User: The target is a carrier domain-containing protein from Pseudonocardiaceae: MPQQEVHAVVERFVRDINDSEHVEVPAAASLGEIGLDSLSIVDLLFKLEREFEVSIPDEALPNLTTVGALVEYVNSEKRGDI

The starting nanobody, numbered sequentially, is: EVQLVESGGGLVQPGGSLRLSCTASGMVFSIVMMGWYRQAPGNQRELAATIFSAGATMYADSVKGRFTISRDKNTVYLQMNSLKPEDTAVYYCHLVQRVGLGTYSNYWGQGTQVTVSS

Expert: All structures and binding outcomes here are computed predictions, unconfirmed by measurement.

User: Does binding get worse or better with Val32Pro and Leu101Ile in the nanobody?

Expert: Worse, the prediction says. Binder Val32 grazes target Val42, Phe46 and Asp58, while binder Leu101 rests against target Glu49 and Ser55. The variant has no reliable modelled placement, so the cause is uncertain, though proline may distort CDR1.

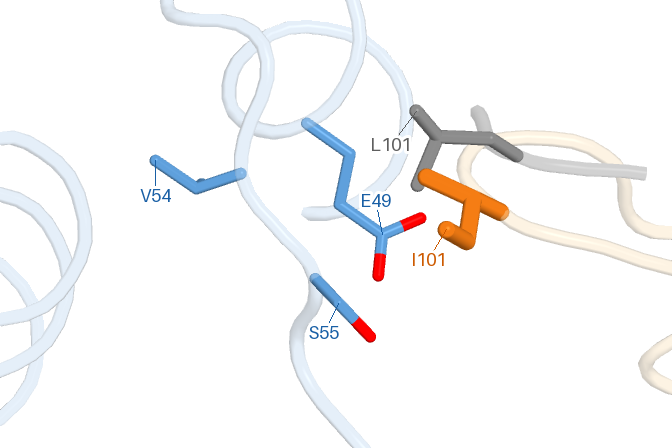
Leu101Ile, with the old side chain gray, the new one orange, and target Glu49, Val54 and Ser55 blue. The close-ups each come from a single predicted structure, whose polar contacts are dashed; the text goes by what most predictions agree on, which may be fewer bonds.

User: What's the verdict on Thr50Ile with Gly102Ile?

Expert: Unfavorable: much weaker predicted binding. Binder Thr50 hydrogen-bonds to target Ser38, and the backbone of binder Gly102 to target Glu49 and Arg50. No dependable complex emerges, but isoleucine lacks threonine's hydroxyl and may crowd the close approach that glycine allows.

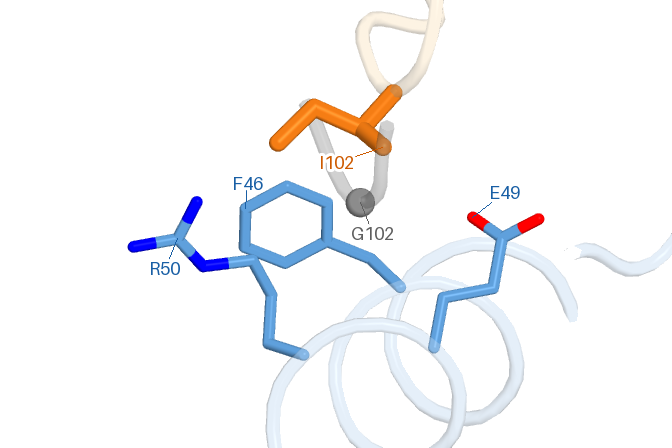
Gly102Ile beside target Phe46, Glu49 and Arg50.

User: Which way does affinity move with Arg98Phe and Tyr104Trp?

Expert: Sharply downward, as computed. Binder Arg98 lies against target Phe46, forms a salt bridge with Glu49 and hydrogen-bonds to the Ile56 backbone. Binder Tyr104 covers target Leu39, Val42 and Phe46 and hydrogen-bonds to Asp43. The new contacts are unclear, but phenylalanine cannot supply arginine's polar interactions.

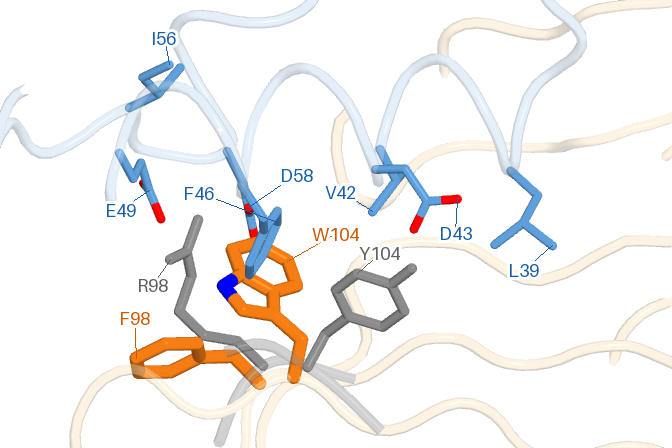
Arg98Phe and Tyr104Trp laid onto the earlier pose, near target Leu39, Asp43, Phe46 and Glu49.

User: Is binding worse or better with Met33Thr and Arg98His?

Expert: Much worse, by prediction. Binder Met33 sits against target Ser38, Leu39 and Val42. The variant cannot be placed with confidence, but both replacements are shorter: threonine may leave a gap, and mostly neutral histidine probably loses the salt bridge to target Glu49.

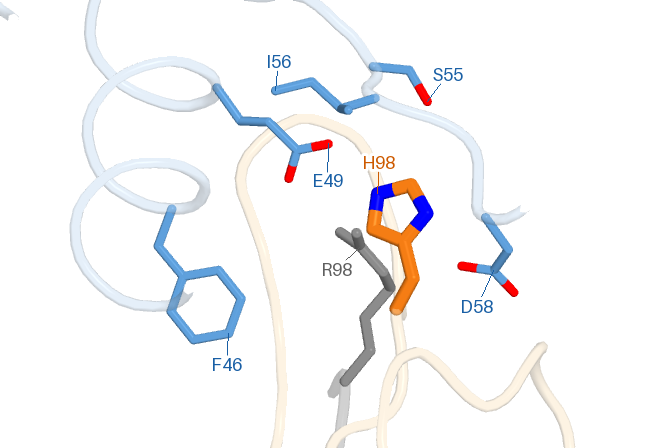
Arg98His with target Phe46, Glu49, Ile56 and Asp58.

User: What's the verdict on Ala56Leu with Val99Leu?

Expert: Favorable: stronger predicted binding, and this variant becomes the baseline. Neither original residue touches the target consistently. Binder Leu56 in CDR2 now reaches target Thr65, while binder Leu99 still has no lasting contact. Extra packing from the longer side chain plausibly helps, though neither change is tested alone.

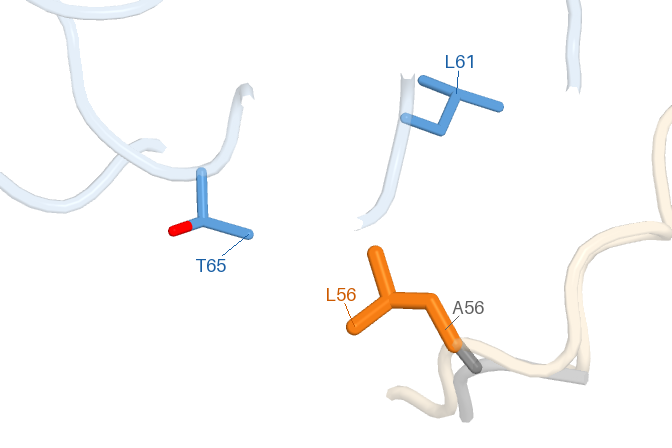
Ala56Leu beside target Leu61 and Thr65.

User: Where does affinity go with Met58Phe and Leu101Arg?

Expert: It is predicted to stay about level, so the baseline stands. Binder Phe58 keeps methionine's contacts with target Ser38 and Ile41 but drops Asp37. Binder Arg101 stays on target Glu49, trades Ser55 for Glu53 and Val54, and hydrogen-bonds to the Glu53 backbone. Binder Phe52 gains target Val42, while binder Leu56 loses target Thr65. The gains and losses may cancel.

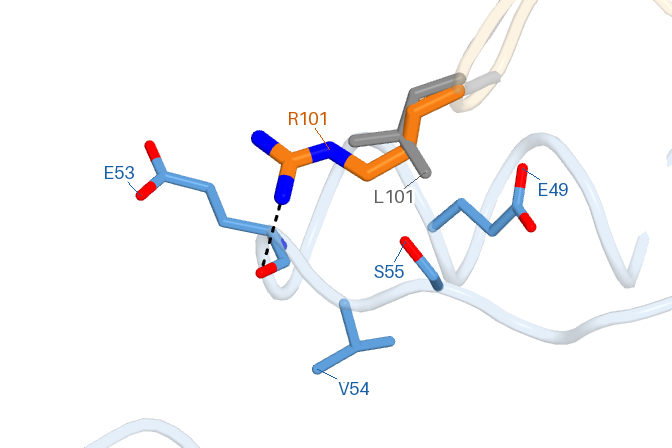
Leu101Arg with target Glu49, Glu53, Val54 and Ser55.

User: Do Ser30Asn and Tyr104Gly make binding worse or better?

Expert: Better, the prediction says, and both join the baseline. Binder position 30 has no stable contact either way. Binder Gly104 gives up tyrosine's packing and its hydrogen bond to target Asp43, merely brushing Phe46, while binder Val32 settles against target Val42. The contacts don't readily explain the gain; removing the ring may let the loops seat better.

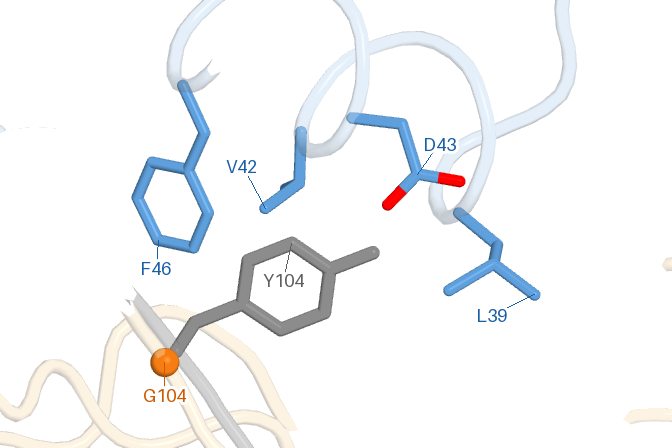
Tyr104Gly with target Leu39, Val42, Asp43 and Phe46.

User: What's the binding verdict on Ser53Leu with Gly102Asp?

Expert: Unfavorable: binding is expected to be far weaker. Binder Ser53 hydrogen-bonds to target Asp58, which a leucine side chain cannot do. Aspartate at binder position 102 would bring bulk and negative charge near target Glu49. Either could hurt, but there is no trustworthy structure to check.

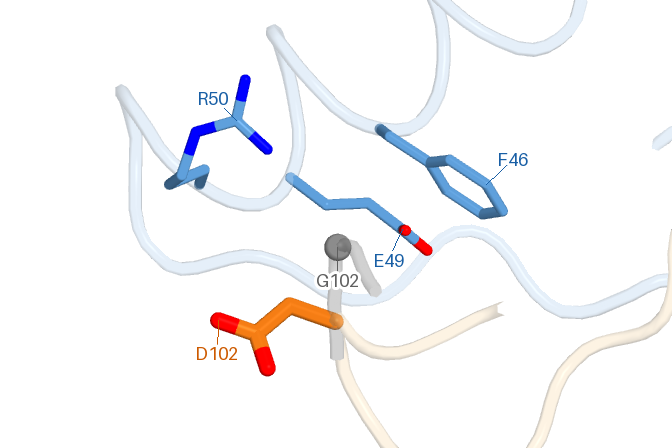
Gly102Asp beside target Phe46, Glu49 and Arg50.

User: Which direction does affinity take with Ser53Gly and Thr103Ile?

Expert: Steeply downward, as modelled. Binder Gly53 loses the hydrogen bond to target Asp58, while binder position 103 only skims target Phe46 before and after. Binder Leu101 gains target Glu53, but binder Tyr37 and Leu47 both lose target Asp37, including the tyrosine's hydrogen bond. The serine may help align the wider interface.

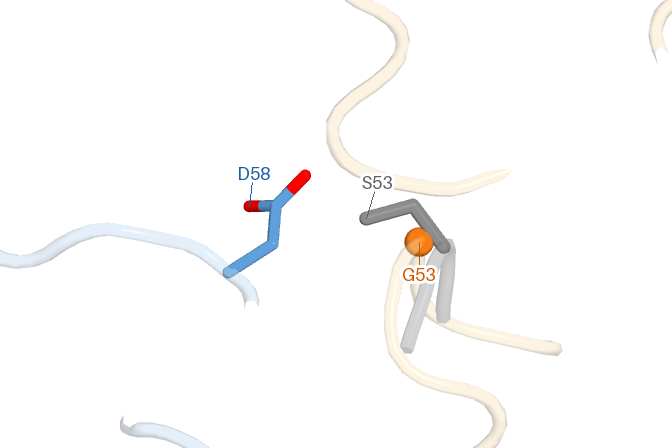
Ser53Gly beside target Asp58.

User: Is binding worse or better with Phe52Ile and Gly104Ala?

Expert: Far worse, by prediction. Binder Phe52 presses against target Ser38 and Leu61, whereas binder Gly104 hardly reaches target Phe46. The variant's placement is unresolved. Branched isoleucine may be a poor substitute for the flat ring, or alanine may restrict CDR3.

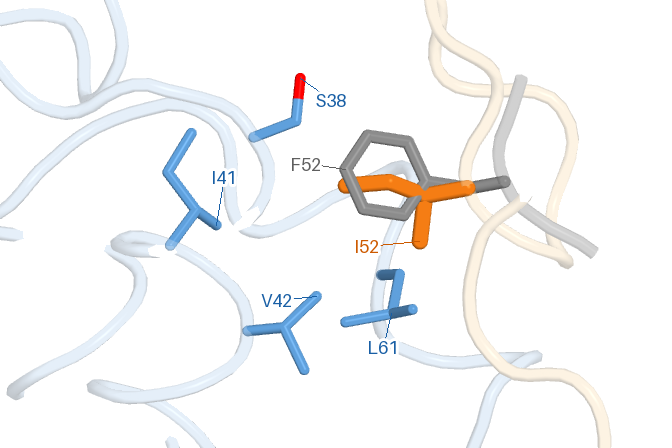
Phe52Ile with target Ser38, Ile41, Val42 and Leu61.

User: What's the verdict on Met33Leu with Leu101Ile?

Expert: Indifferent: no real predicted difference, so neither is kept. Binder Leu33 retains only target Val42, binder Ile101 retains only target Glu49, and binder Val32 loses its packing. Similar hydrophobic side chains seem tolerated, which points to proline as the likelier problem in the earlier Val32Pro and Leu101Ile pair.

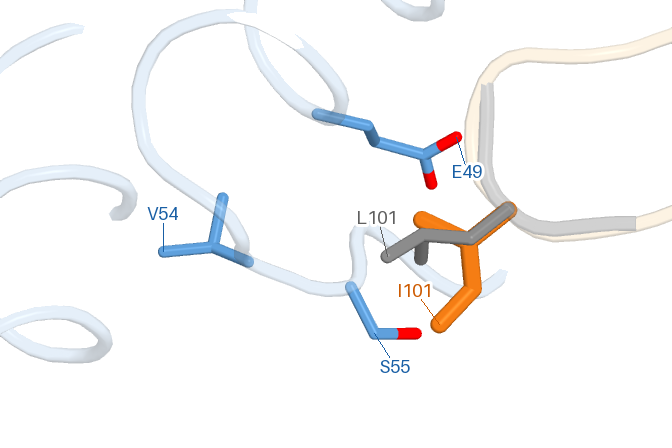
Leu101Ile beside target Glu49, Val54 and Ser55.

User: Which way does affinity move with Ala54Met and Thr103Asp?

Expert: Hardly anywhere, as computed, and the baseline stays. Binder Ala54 touches target Pro62, and methionine extends that to Asp58 and Leu61. Binder Asp103, like threonine, only grazes target Phe46. The added contact brings no evident net benefit.

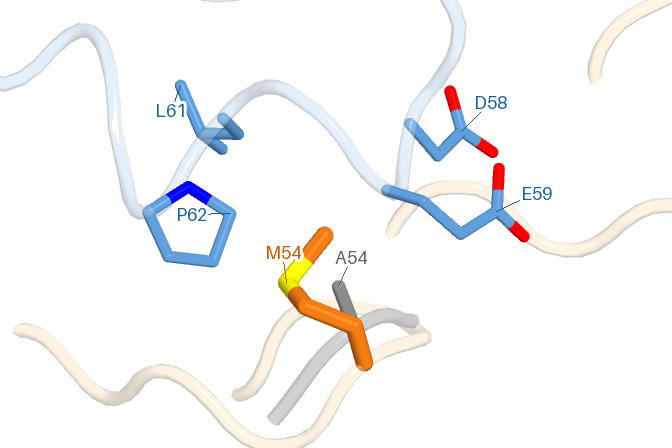
Ala54Met with target Asp58, Glu59, Leu61 and Pro62.

User: Does binding get worse or better with Phe52Trp and Gly102Met?

Expert: Much worse, the prediction says. No convincing bound arrangement appears. Tryptophan may be too large for phenylalanine's place against target Ser38 and Leu61, and methionine may disrupt the backbone hydrogen bonding to target Glu49 and Arg50.

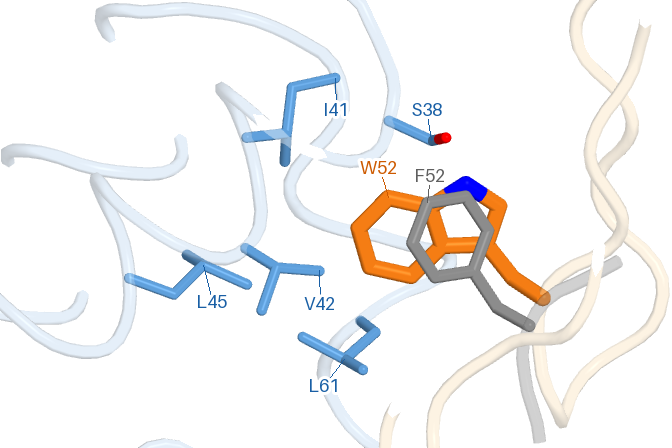
Phe52Trp with target Ser38, Ile41, Val42, Leu45 and Leu61.

User: What's the verdict on Ile31Gly with Arg98Gly?

Expert: Unfavorable: far weaker computed binding. Binder Ile31 only brushes target Asp58, but in this baseline binder Arg98 forms salt bridges with target Glu49 and Asp58, besides meeting Phe46 and the Ile56 backbone. The new geometry is uncertain. Losing arginine is the likelier cause, although the glycines may also loosen the loops.

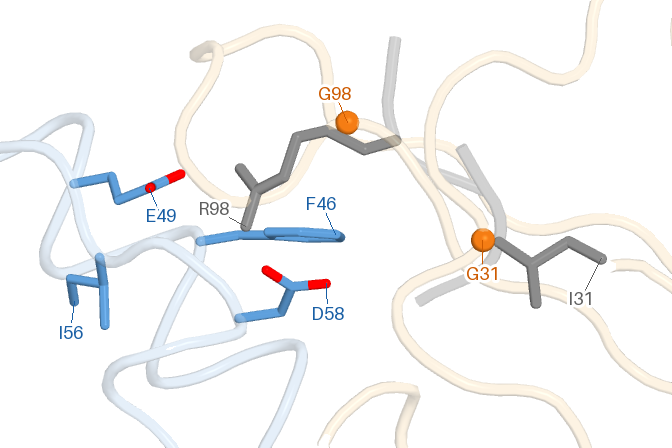
Ile31Gly and Arg98Gly with target Phe46, Glu49, Ile56 and Asp58.

User: Where does affinity go with Gln97Lys and Asn106Val?

Expert: Upward, by prediction, and both enter the baseline. Binder position 97 makes no persistent contact with either residue. Binder Asn106 scarcely reaches target Leu39, whereas valine nestles against it as binder His94 loses that packing. A nonpolar partner plausibly suits this leucine, though the lysine could contribute through attraction to the acidic target.

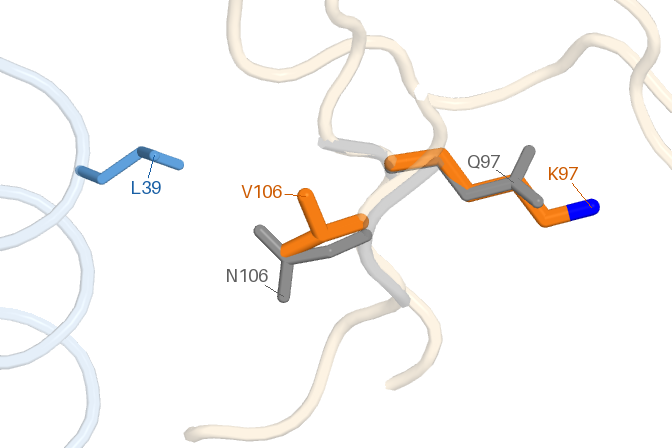
Gln97Lys and Asn106Val with target Leu39.

User: Is binding worse or better with Phe52Tyr and Ala54Leu?

Expert: Worse, as modelled. Binder Tyr52 keeps the ring's contacts and adds a hydrogen bond to the backbone of target Ser38. Binder Leu54 meets target Asp58 and Glu59 instead of Pro62. Meanwhile, binder Arg98 loses its salt bridge to target Asp58, and binder Val106 leaves target Leu39. Those losses may outweigh the new bond.

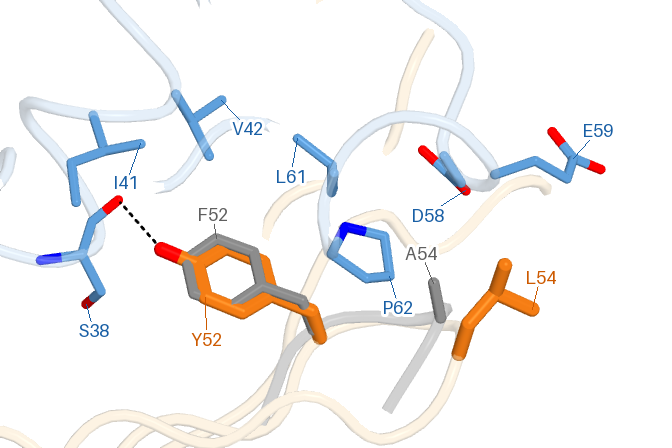
Phe52Tyr and Ala54Leu with target Ser38, Asp58, Glu59, Leu61 and Pro62.

User: What's the verdict on Thr50Ala with His94Tyr?

Expert: Unfavorable: weaker predicted binding. Binder Ala50 loses the hydrogen bond to target Ser38. Binder Tyr94 forms its own bond to that serine and leans on target Leu39, both of which histidine only skims. Binder Leu47 gains target Ser38, but binder Phe52 loses it, and binder Leu56 loses target Leu61. Relocating the hydrogen bond apparently fails to make up for the disturbed packing.

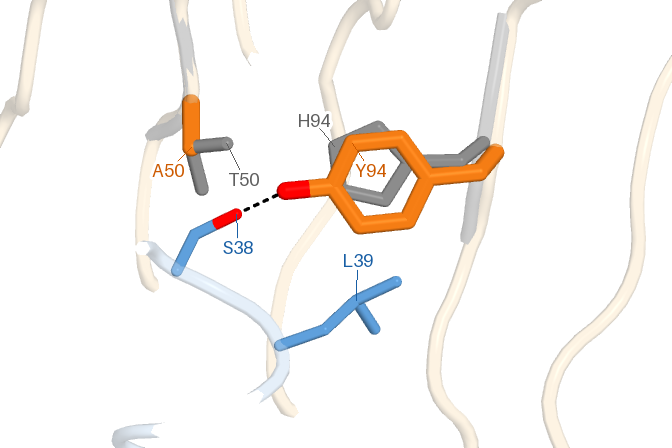
Thr50Ala and His94Tyr with target Ser38 and Leu39.

User: Which design comes out best overall?

Expert: The one carrying Ser30Asn, Ala56Leu, Gln97Lys, Val99Leu, Tyr104Gly and Asn106Val. It is predicted to bind far better than the start, with a confidently modelled interface.

Its sequence is: EVQLVESGGGLVQPGGSLRLSCTASGMVFNIVMMGWYRQAPGNQRELAATIFSAGLTMYADSVKGRFTISRDKNTVYLQMNSLKPEDTAVYYCHLVKRLGLGTGSVYWGQGTQVTVSS

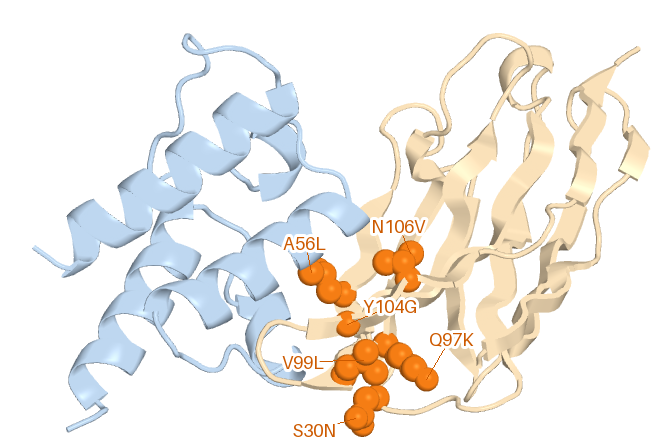
The final complex, with the target pale blue, the binder pale orange and the side chains that differ from the start as orange spheres.

User: What does this target want from a binder?

Expert: The predictions favor well-placed polar anchors surrounded by moderately sized hydrophobic side chains. Binder Arg98 supplies a long, positive side chain for target Glu49 and Asp58. The hydroxyls of binder Tyr37 and Thr50 engage target Ser38, with the tyrosine also reaching Asp37, and that of binder Ser53 engages target Asp58. Binder Gly102 offers its backbone to target Glu49 and Arg50.

Around these, the predictions favor binder Phe52 against target Ser38 and Leu61, binder Leu56 against target Leu61 and Thr65, binder Val106 against target Leu39, and glycine at binder position 104. Binder positions 33, 58 and 101 add packing and appear to tolerate some substitution.

Because the changes come in pairs, individual effects remain inferences. Still, the predictions argue against replacing binder Arg98 or Phe52, adding a side chain at Gly102, removing the hydroxyl of Thr50 or Ser53, or putting proline at position 32.